# Nanobody design against Hermansky-Pudlak syndrome 5 protein

The target is Hermansky-Pudlak syndrome 5 protein from Entelegynae, possibly a single domain of it.

Target: MATGGICPPRISYILAELEDVDAVFAPIKTASRVKYTCFDVSRHYVVFGTNAGGVIFLQNDTLSYIKTVTAKEGPVCQVALSPDENVVAFATR

Starting nanobody, numbered sequentially: QVQLVESGGGLVQAGGSLRLSCAASGFTVSSKNMHWYRQAPGKEREWVAAIRAGGGKIHYADSVKGRFTISRDNAKNTVYLQMNSLKPEDTAVYYCNVISFSGDFEIDNYWGQGTQVTVSA

All structures here are computer models, and the effects on binding are predicted from them rather than measured.

## I99W/Y110I

What happens when the nanobody's CDR3 gains a bulky ring at I99 and loses one at Y110? The starting design has no reliable placement on the target, so neither residue has known partners.

Result: The mutant is predicted to bind worse and is set aside. Its placement is also uncertain, leaving the loss unexplained.

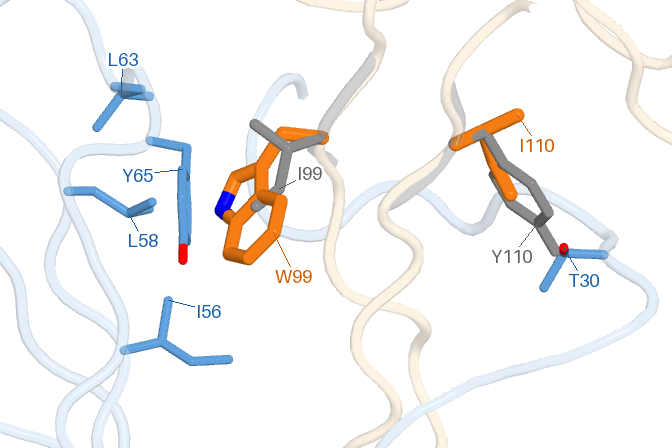
I99W/Y110I in superimposed models near target T30, I56, L58, L63 and Y65, with old side chains gray, new ones orange and target residues blue. Throughout, dashed lines are the polar contacts of just the one model drawn; some don't hold up in repeat predictions, and the text doesn't count them.

## N33A

How does trimming the CDR1 residue N33, whose contacts are unknown, to alanine affect the starting design?

Result: Predicted affinity falls. The replacement removes an amide capable of hydrogen bonding, but without a dependable model of the complex, no particular bond can be blamed.

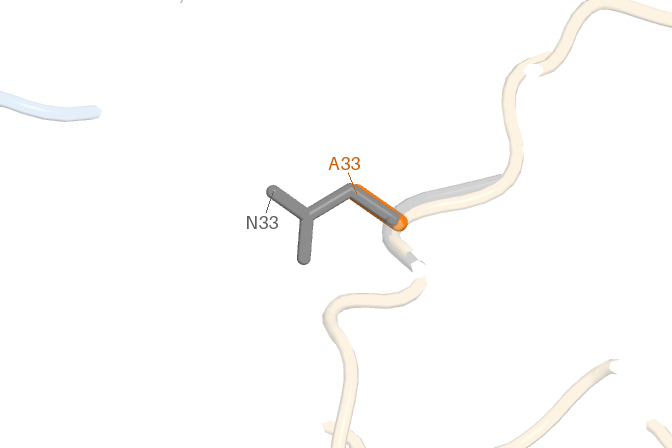
N33A, with no target residue near enough to draw.

## H35L

Does hydrophobic leucine suit the CDR1 position of H35, which also has no established partner?

Result: This mutant ranks lower, so the starting sequence remains the working design. The binding mode is still unresolved and offers no explanation.

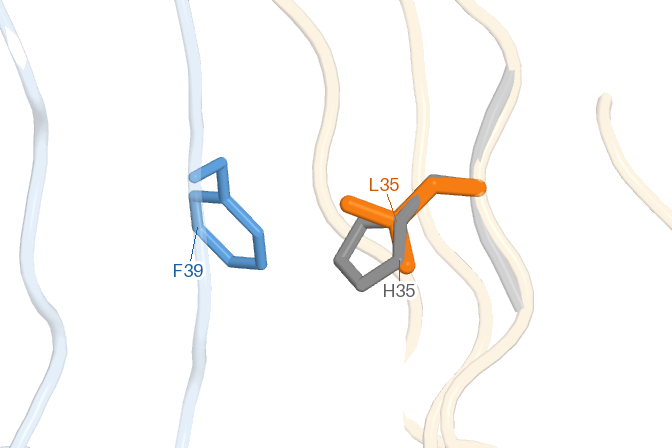
H35L beside target F39.

## E106Q

What comes of removing the charge from E106 in CDR3 while keeping its approximate shape? Its contacts, too, are unknown.

Result: The mutant is predicted to bind better and becomes the working design. The nanobody now takes up a credible position, with Q106 against target R33. Why an amide should outdo an acid beside arginine is not evident from that contact.

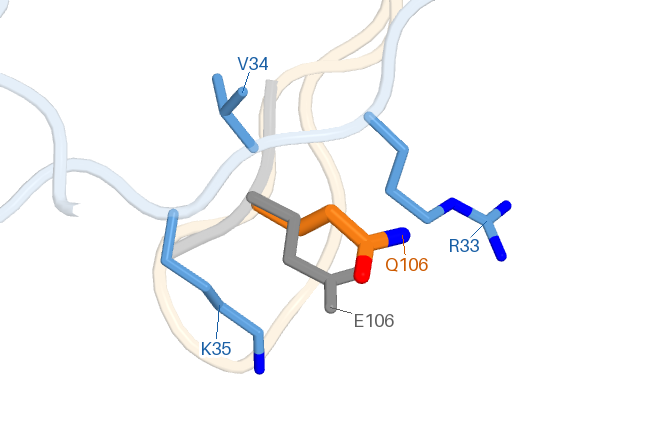
E106Q with target R33, V34 and K35.

## Y110R

Y110 in CDR3 rests against target A31. How does a flexible, positively charged arginine fare in its place?

Result: Predicted affinity falls sharply, and the complex can no longer be modelled with confidence. Arginine may be a poor substitute for a ring against alanine, particularly with the target's positive R33 nearby.

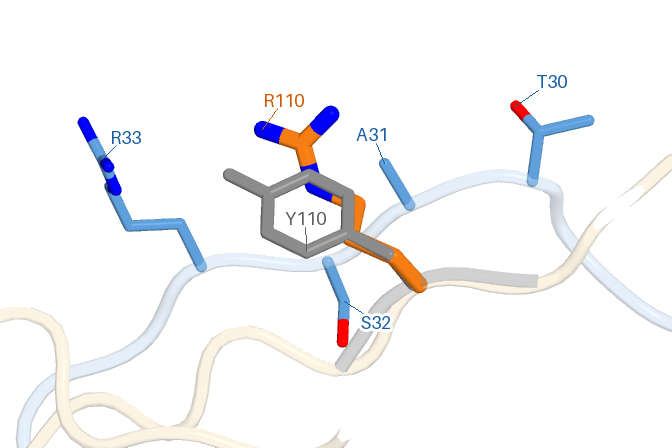
Y110R overlaid near target T30, A31, S32 and R33.

## R52I/D104E

R52 in CDR2 hydrogen-bonds to the backbone of target D61. D104 in CDR3 forms a salt bridge with target K35 and bonds to it through its own backbone. What if the first turns hydrophobic and the second grows by one carbon?

Result: The pair brings a large predicted loss, and no clear binding mode survives. Isoleucine's side chain cannot donate a hydrogen bond, and glutamate may misplace the charge, but their effects cannot be separated.

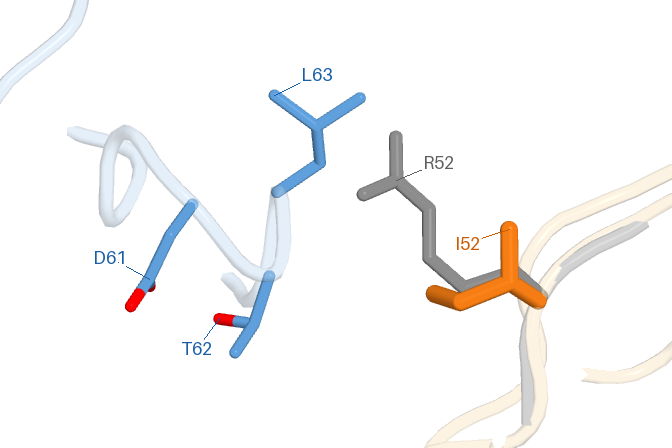
The R52I replacement overlaid near target D61, T62 and L63.

## F101L

F101 in CDR3 lies against the target's hydrophobic strand residues F48 and L58. How does leucine, smaller but still nonpolar, compare?

Result: The mutant is predicted to bind much worse, and its placement becomes uncertain. Hydrophobicity alone seems insufficient here: the broad phenyl ring probably covers this patch in a way leucine cannot.

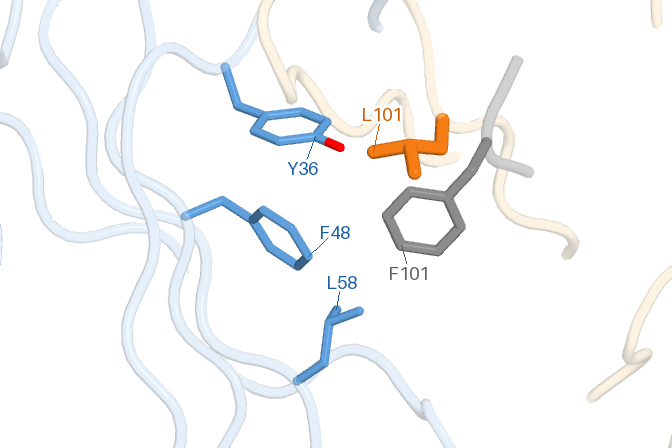
F101L overlaid near target Y36, F48 and L58.

## N109F

N109 in CDR3 shares a backbone hydrogen bond with target S32. What does exchanging its small polar side chain for a phenyl ring do?

Result: Predicted affinity rises, and N109F joins the working design. The backbone bond persists, while the ring reaches target A26, I56 and Y65. Elsewhere, nanobody Q106 picks up target K35 and nanobody I107 lets go of target I56. Burying a nonpolar surface that asparagine left unused is the likely benefit.

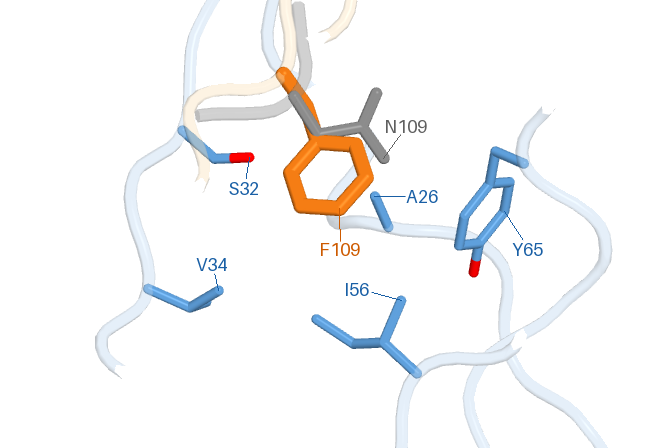
N109F among target A26, S32, V34, I56 and Y65.

## F109Y

F109 now touches target A26, I56 and Y65 and bonds to the S32 backbone. What is the effect of adding a hydroxyl to its ring?

Result: The mutant ranks far lower. Y109 keeps the backbone bond and leans on S32 but gives up the other three partners. New contacts, including nanobody I99 with target L58 and nanobody W111 with target Y65, do not compensate. The site probably lacks room or a polar partner for the hydroxyl.

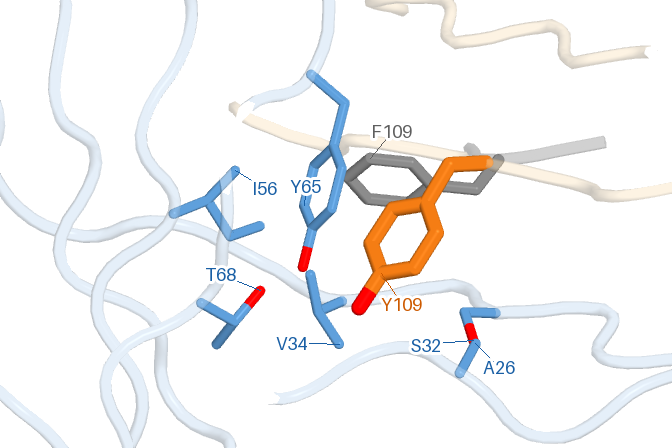
F109Y among target A26, S32, V34, I56, Y65 and T68.

## N33V/F105M

N33 in CDR1 only grazes target T62 and L63, while F105 in CDR3 sits against target Y36 and pairs with its backbone. How do branched valine and flexible methionine perform in their respective places?

Result: Together they are predicted to be strongly deleterious, and the model loses its defined binding mode. Removing the ring beside Y36 is a plausible cause, though N33A also ranked lower, so either replacement could contribute.

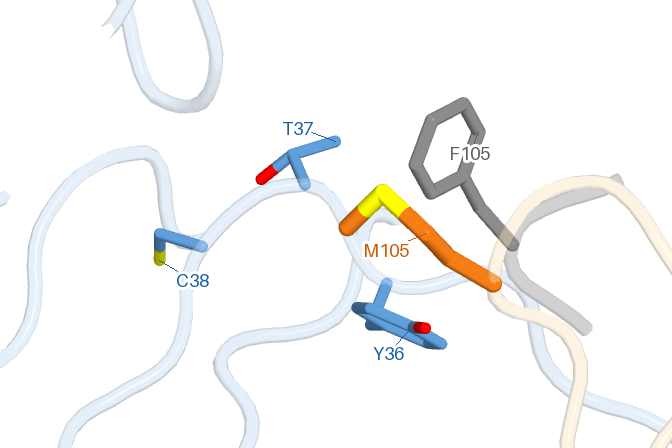
The F105M replacement overlaid near target Y36, T37 and C38.

## D108E/F109Y

D108 in CDR3 lies along target R33 and forms a salt bridge with it, while F109 contacts target A26, S32, I56 and Y65. What happens when a longer acid accompanies tyrosine at 109?

Result: The mutant is predicted to bind worse than the working design. E108 keeps the salt bridge, and Y109 holds S32 and Y65 but misses A26 and I56. The loss is smaller than with F109Y alone, so glutamate may help accommodate tyrosine, although its effect beside phenylalanine is untested.

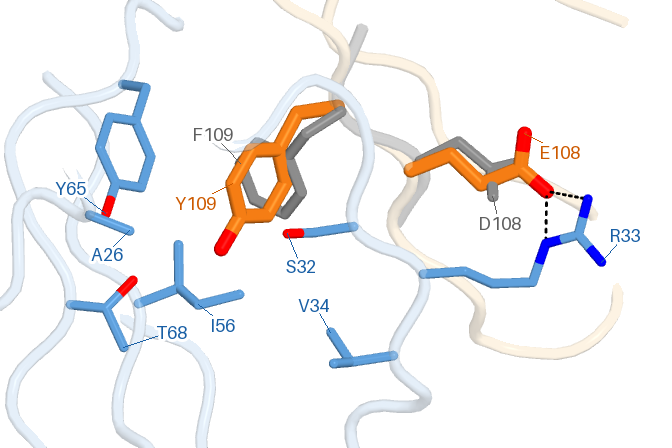
D108E/F109Y with target A26, S32, R33, V34, I56 and Y65.

## K32H/G55D

Neither K32 in CDR1 nor G55 in CDR2 touches the target consistently. What follows from making them histidine and aspartate, shifting the nanobody's charge toward negative?

Result: The pair gives a predicted gain and enters the working design. Neither new residue makes a lasting contact, but nanobody H35 and W47 now hydrogen-bond to target S64, and nanobody A50 meets target T62. The effect appears indirect, perhaps through loop shape or overall charge, and cannot be assigned to either replacement.

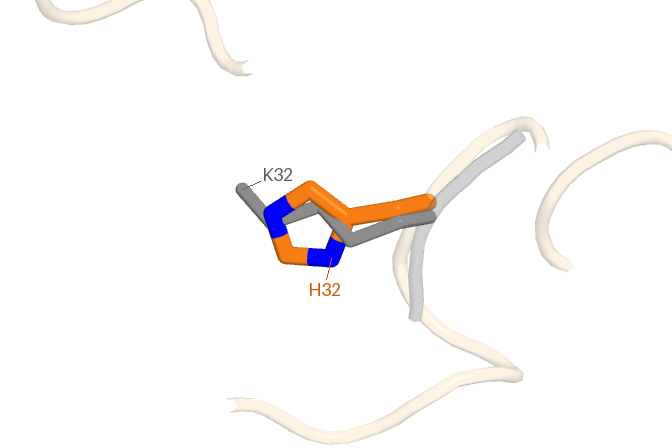
The K32H replacement, with no target residue near enough to draw.

## Q106D

Q106 lies against target R33, close to the equally positive K35. How does a short acid do here?

Result: The replacement is predicted to be neutral, and glutamine stays. D106 keeps the R33 contact and forms salt bridges with both basic residues. Their attraction may be offset by the cost of stripping water from the charged groups.

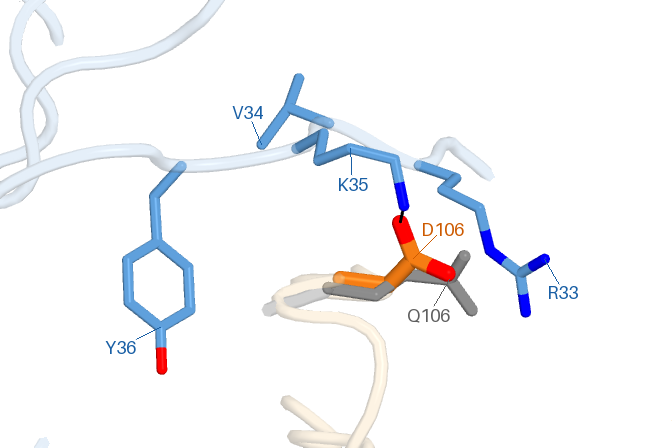
Q106D with target R33, V34, K35 and Y36.

## Y110L

Y110 still rests on target A31. How does a branched hydrophobic side chain compare with its ring?

Result: Predicted affinity falls. L110 merely brushes target T30, and the nanobody shifts. Its W111 gains target Y65, but its R45 leaves target I28, and both hydrogen bonds to target S64 disappear. Tyrosine may therefore help seat the whole interface.

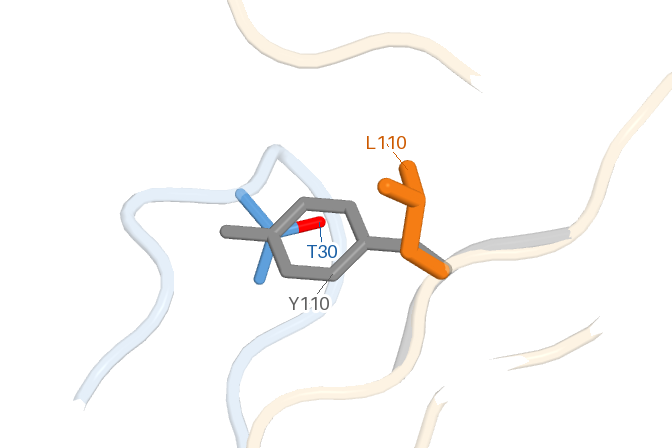
Y110L in superimposed models beside target T30.

## Q106E

What does restoring the original glutamate do now that the working design has changed elsewhere? Q106 currently touches target R33.

Result: Predicted affinity is essentially unchanged, so Q106 is retained. E106 lies against target R33 and K35 and forms salt bridges with both, again with no net benefit. Glutamine's earlier advantage apparently depended on the rest of the sequence.

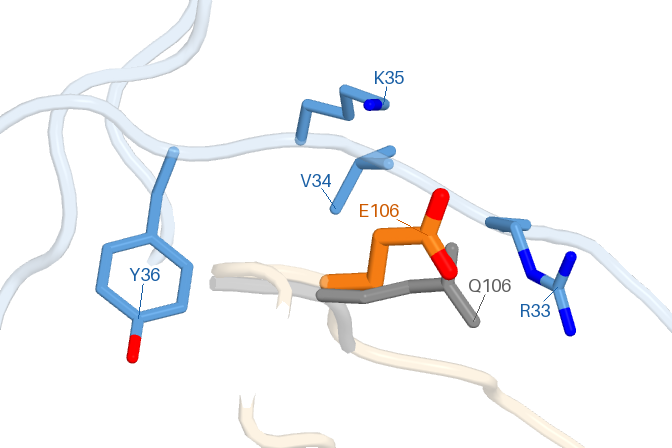
Q106E with target R33, V34, K35 and Y36.

## F105Y

F105 meets target Y36 through both its ring and its backbone. What difference does a ring hydroxyl make?

Result: The mutant is predicted to bind far worse. The nanobody adopts a different binding mode, with Y105 against target V87. The original arrangement may not accommodate the hydroxyl, although the contacts do not show why.

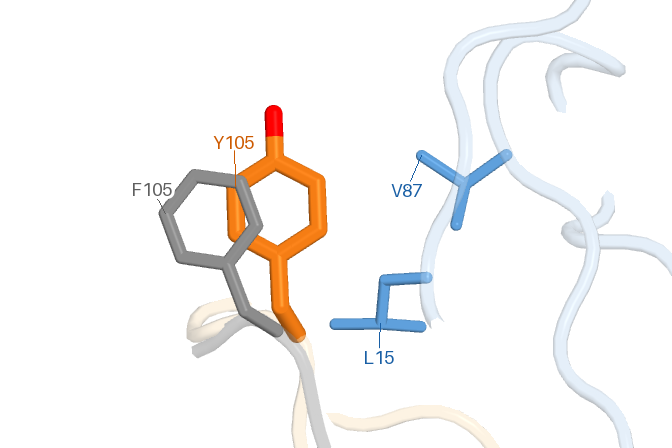
F105Y in superimposed models near target L15 and V87.

## F105E

How does negatively charged glutamate fare in place of the F105 ring that lies on target Y36?

Result: This is a large predicted loss. The nanobody again binds differently in the model, and E105 finds no consistent partner. Along with the tyrosine mutant, this suggests that the position needs a nonpolar ring.

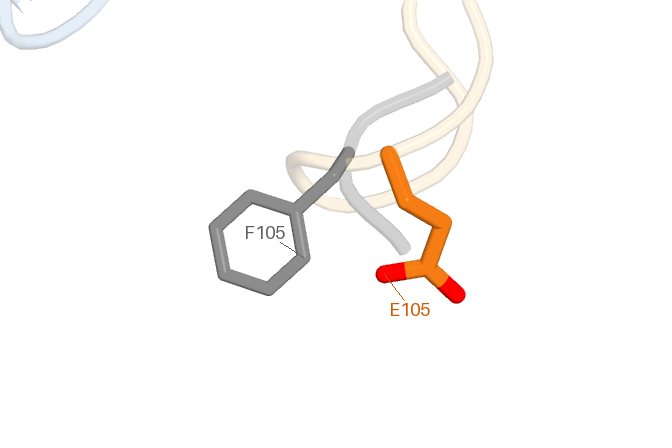
F105E in superimposed models, with no target residue near enough to draw.

## F109L

In the working design, F109 touches target I56 and Y65 and bonds to the S32 backbone. What does leucine, nonpolar but smaller, do here?

Result: The mutant ranks lower. L109 keeps S32 and Y65 but loses I56, which nanobody I107 touches instead. Despite other added contacts, the hydrogen bonds to target S64 and the contact of nanobody A50 with target T62 vanish. Leucine probably underfills the site.

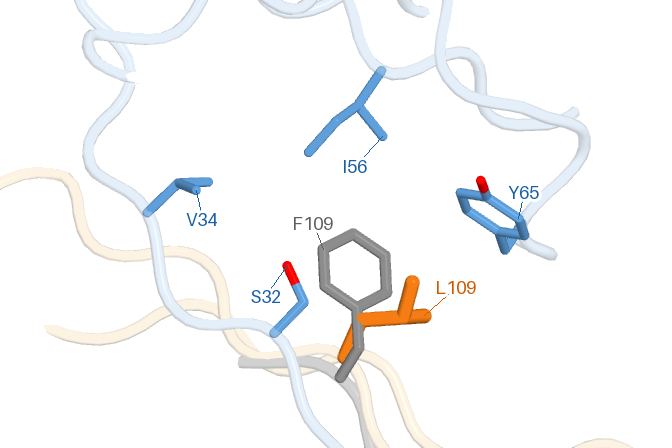
F109L with target S32, V34, I56 and Y65.

## Y110M

What if long, flexible methionine replaces Y110 against target A31?

Result: The replacement is predicted to be deleterious. M110 preserves the A31 contact, yet nanobody H35 and W47 lose their bonds to target S64. Touching A31 seems insufficient, and tyrosine's rigid shape may help orient the nanobody.

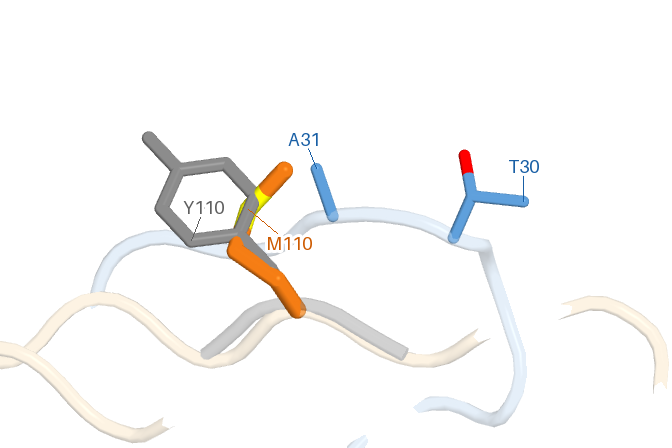
Y110M beside target T30 and A31.

## What this target wants from a binder

The best design carries K32H/G55D/E106Q/N109F and ranks far higher than the start, although confidence in its modelled interface is only moderate.

Final nanobody: QVQLVESGGGLVQAGGSLRLSCAASGFTVSSHNMHWYRQAPGKEREWVAAIRAGDGKIHYADSVKGRFTISRDNAKNTVYLQMNSLKPEDTAVYYCNVISFSGDFQIDFYWGQGTQVTVSA

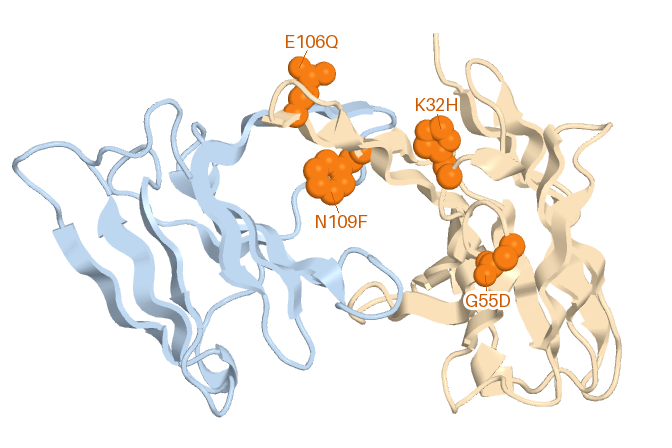
The final complex, with the target pale blue, the nanobody pale orange and side chains that differ from the start as orange spheres.

The predictions favor a CDR3 that runs alongside a target strand. Nanobody F105, I107, F109 and W111 make backbone hydrogen bonds with target Y36, V34, S32 and T30, respectively.

Along this stretch they favor phenylalanine at three nanobody positions: 101 against target F48 and L58, 105 against target Y36, and 109 against target I56 and Y65. Tyrosine is preferred at 110, over target A31. Avoid leucine at 101 or 109, tyrosine at 105 or 109, glutamate at 105, and arginine, leucine or methionine at 110.

Nanobody D104 and D108 supply acidic partners for target K35 and R33. Further salt bridges from position 106 bring no predicted gain, and glutamine, aspartate and glutamate rank alike there in the final background.

Beyond CDR3, the predictions favor keeping polar N33 and H35, which in the final model hydrogen-bond to target T62 and S64. Framework W47 also bonds to target S64, while framework R45, Y95 and W111 cover target I28, though these positions were never varied. H32 and D55 are favored as a pair despite making no steady contact of their own.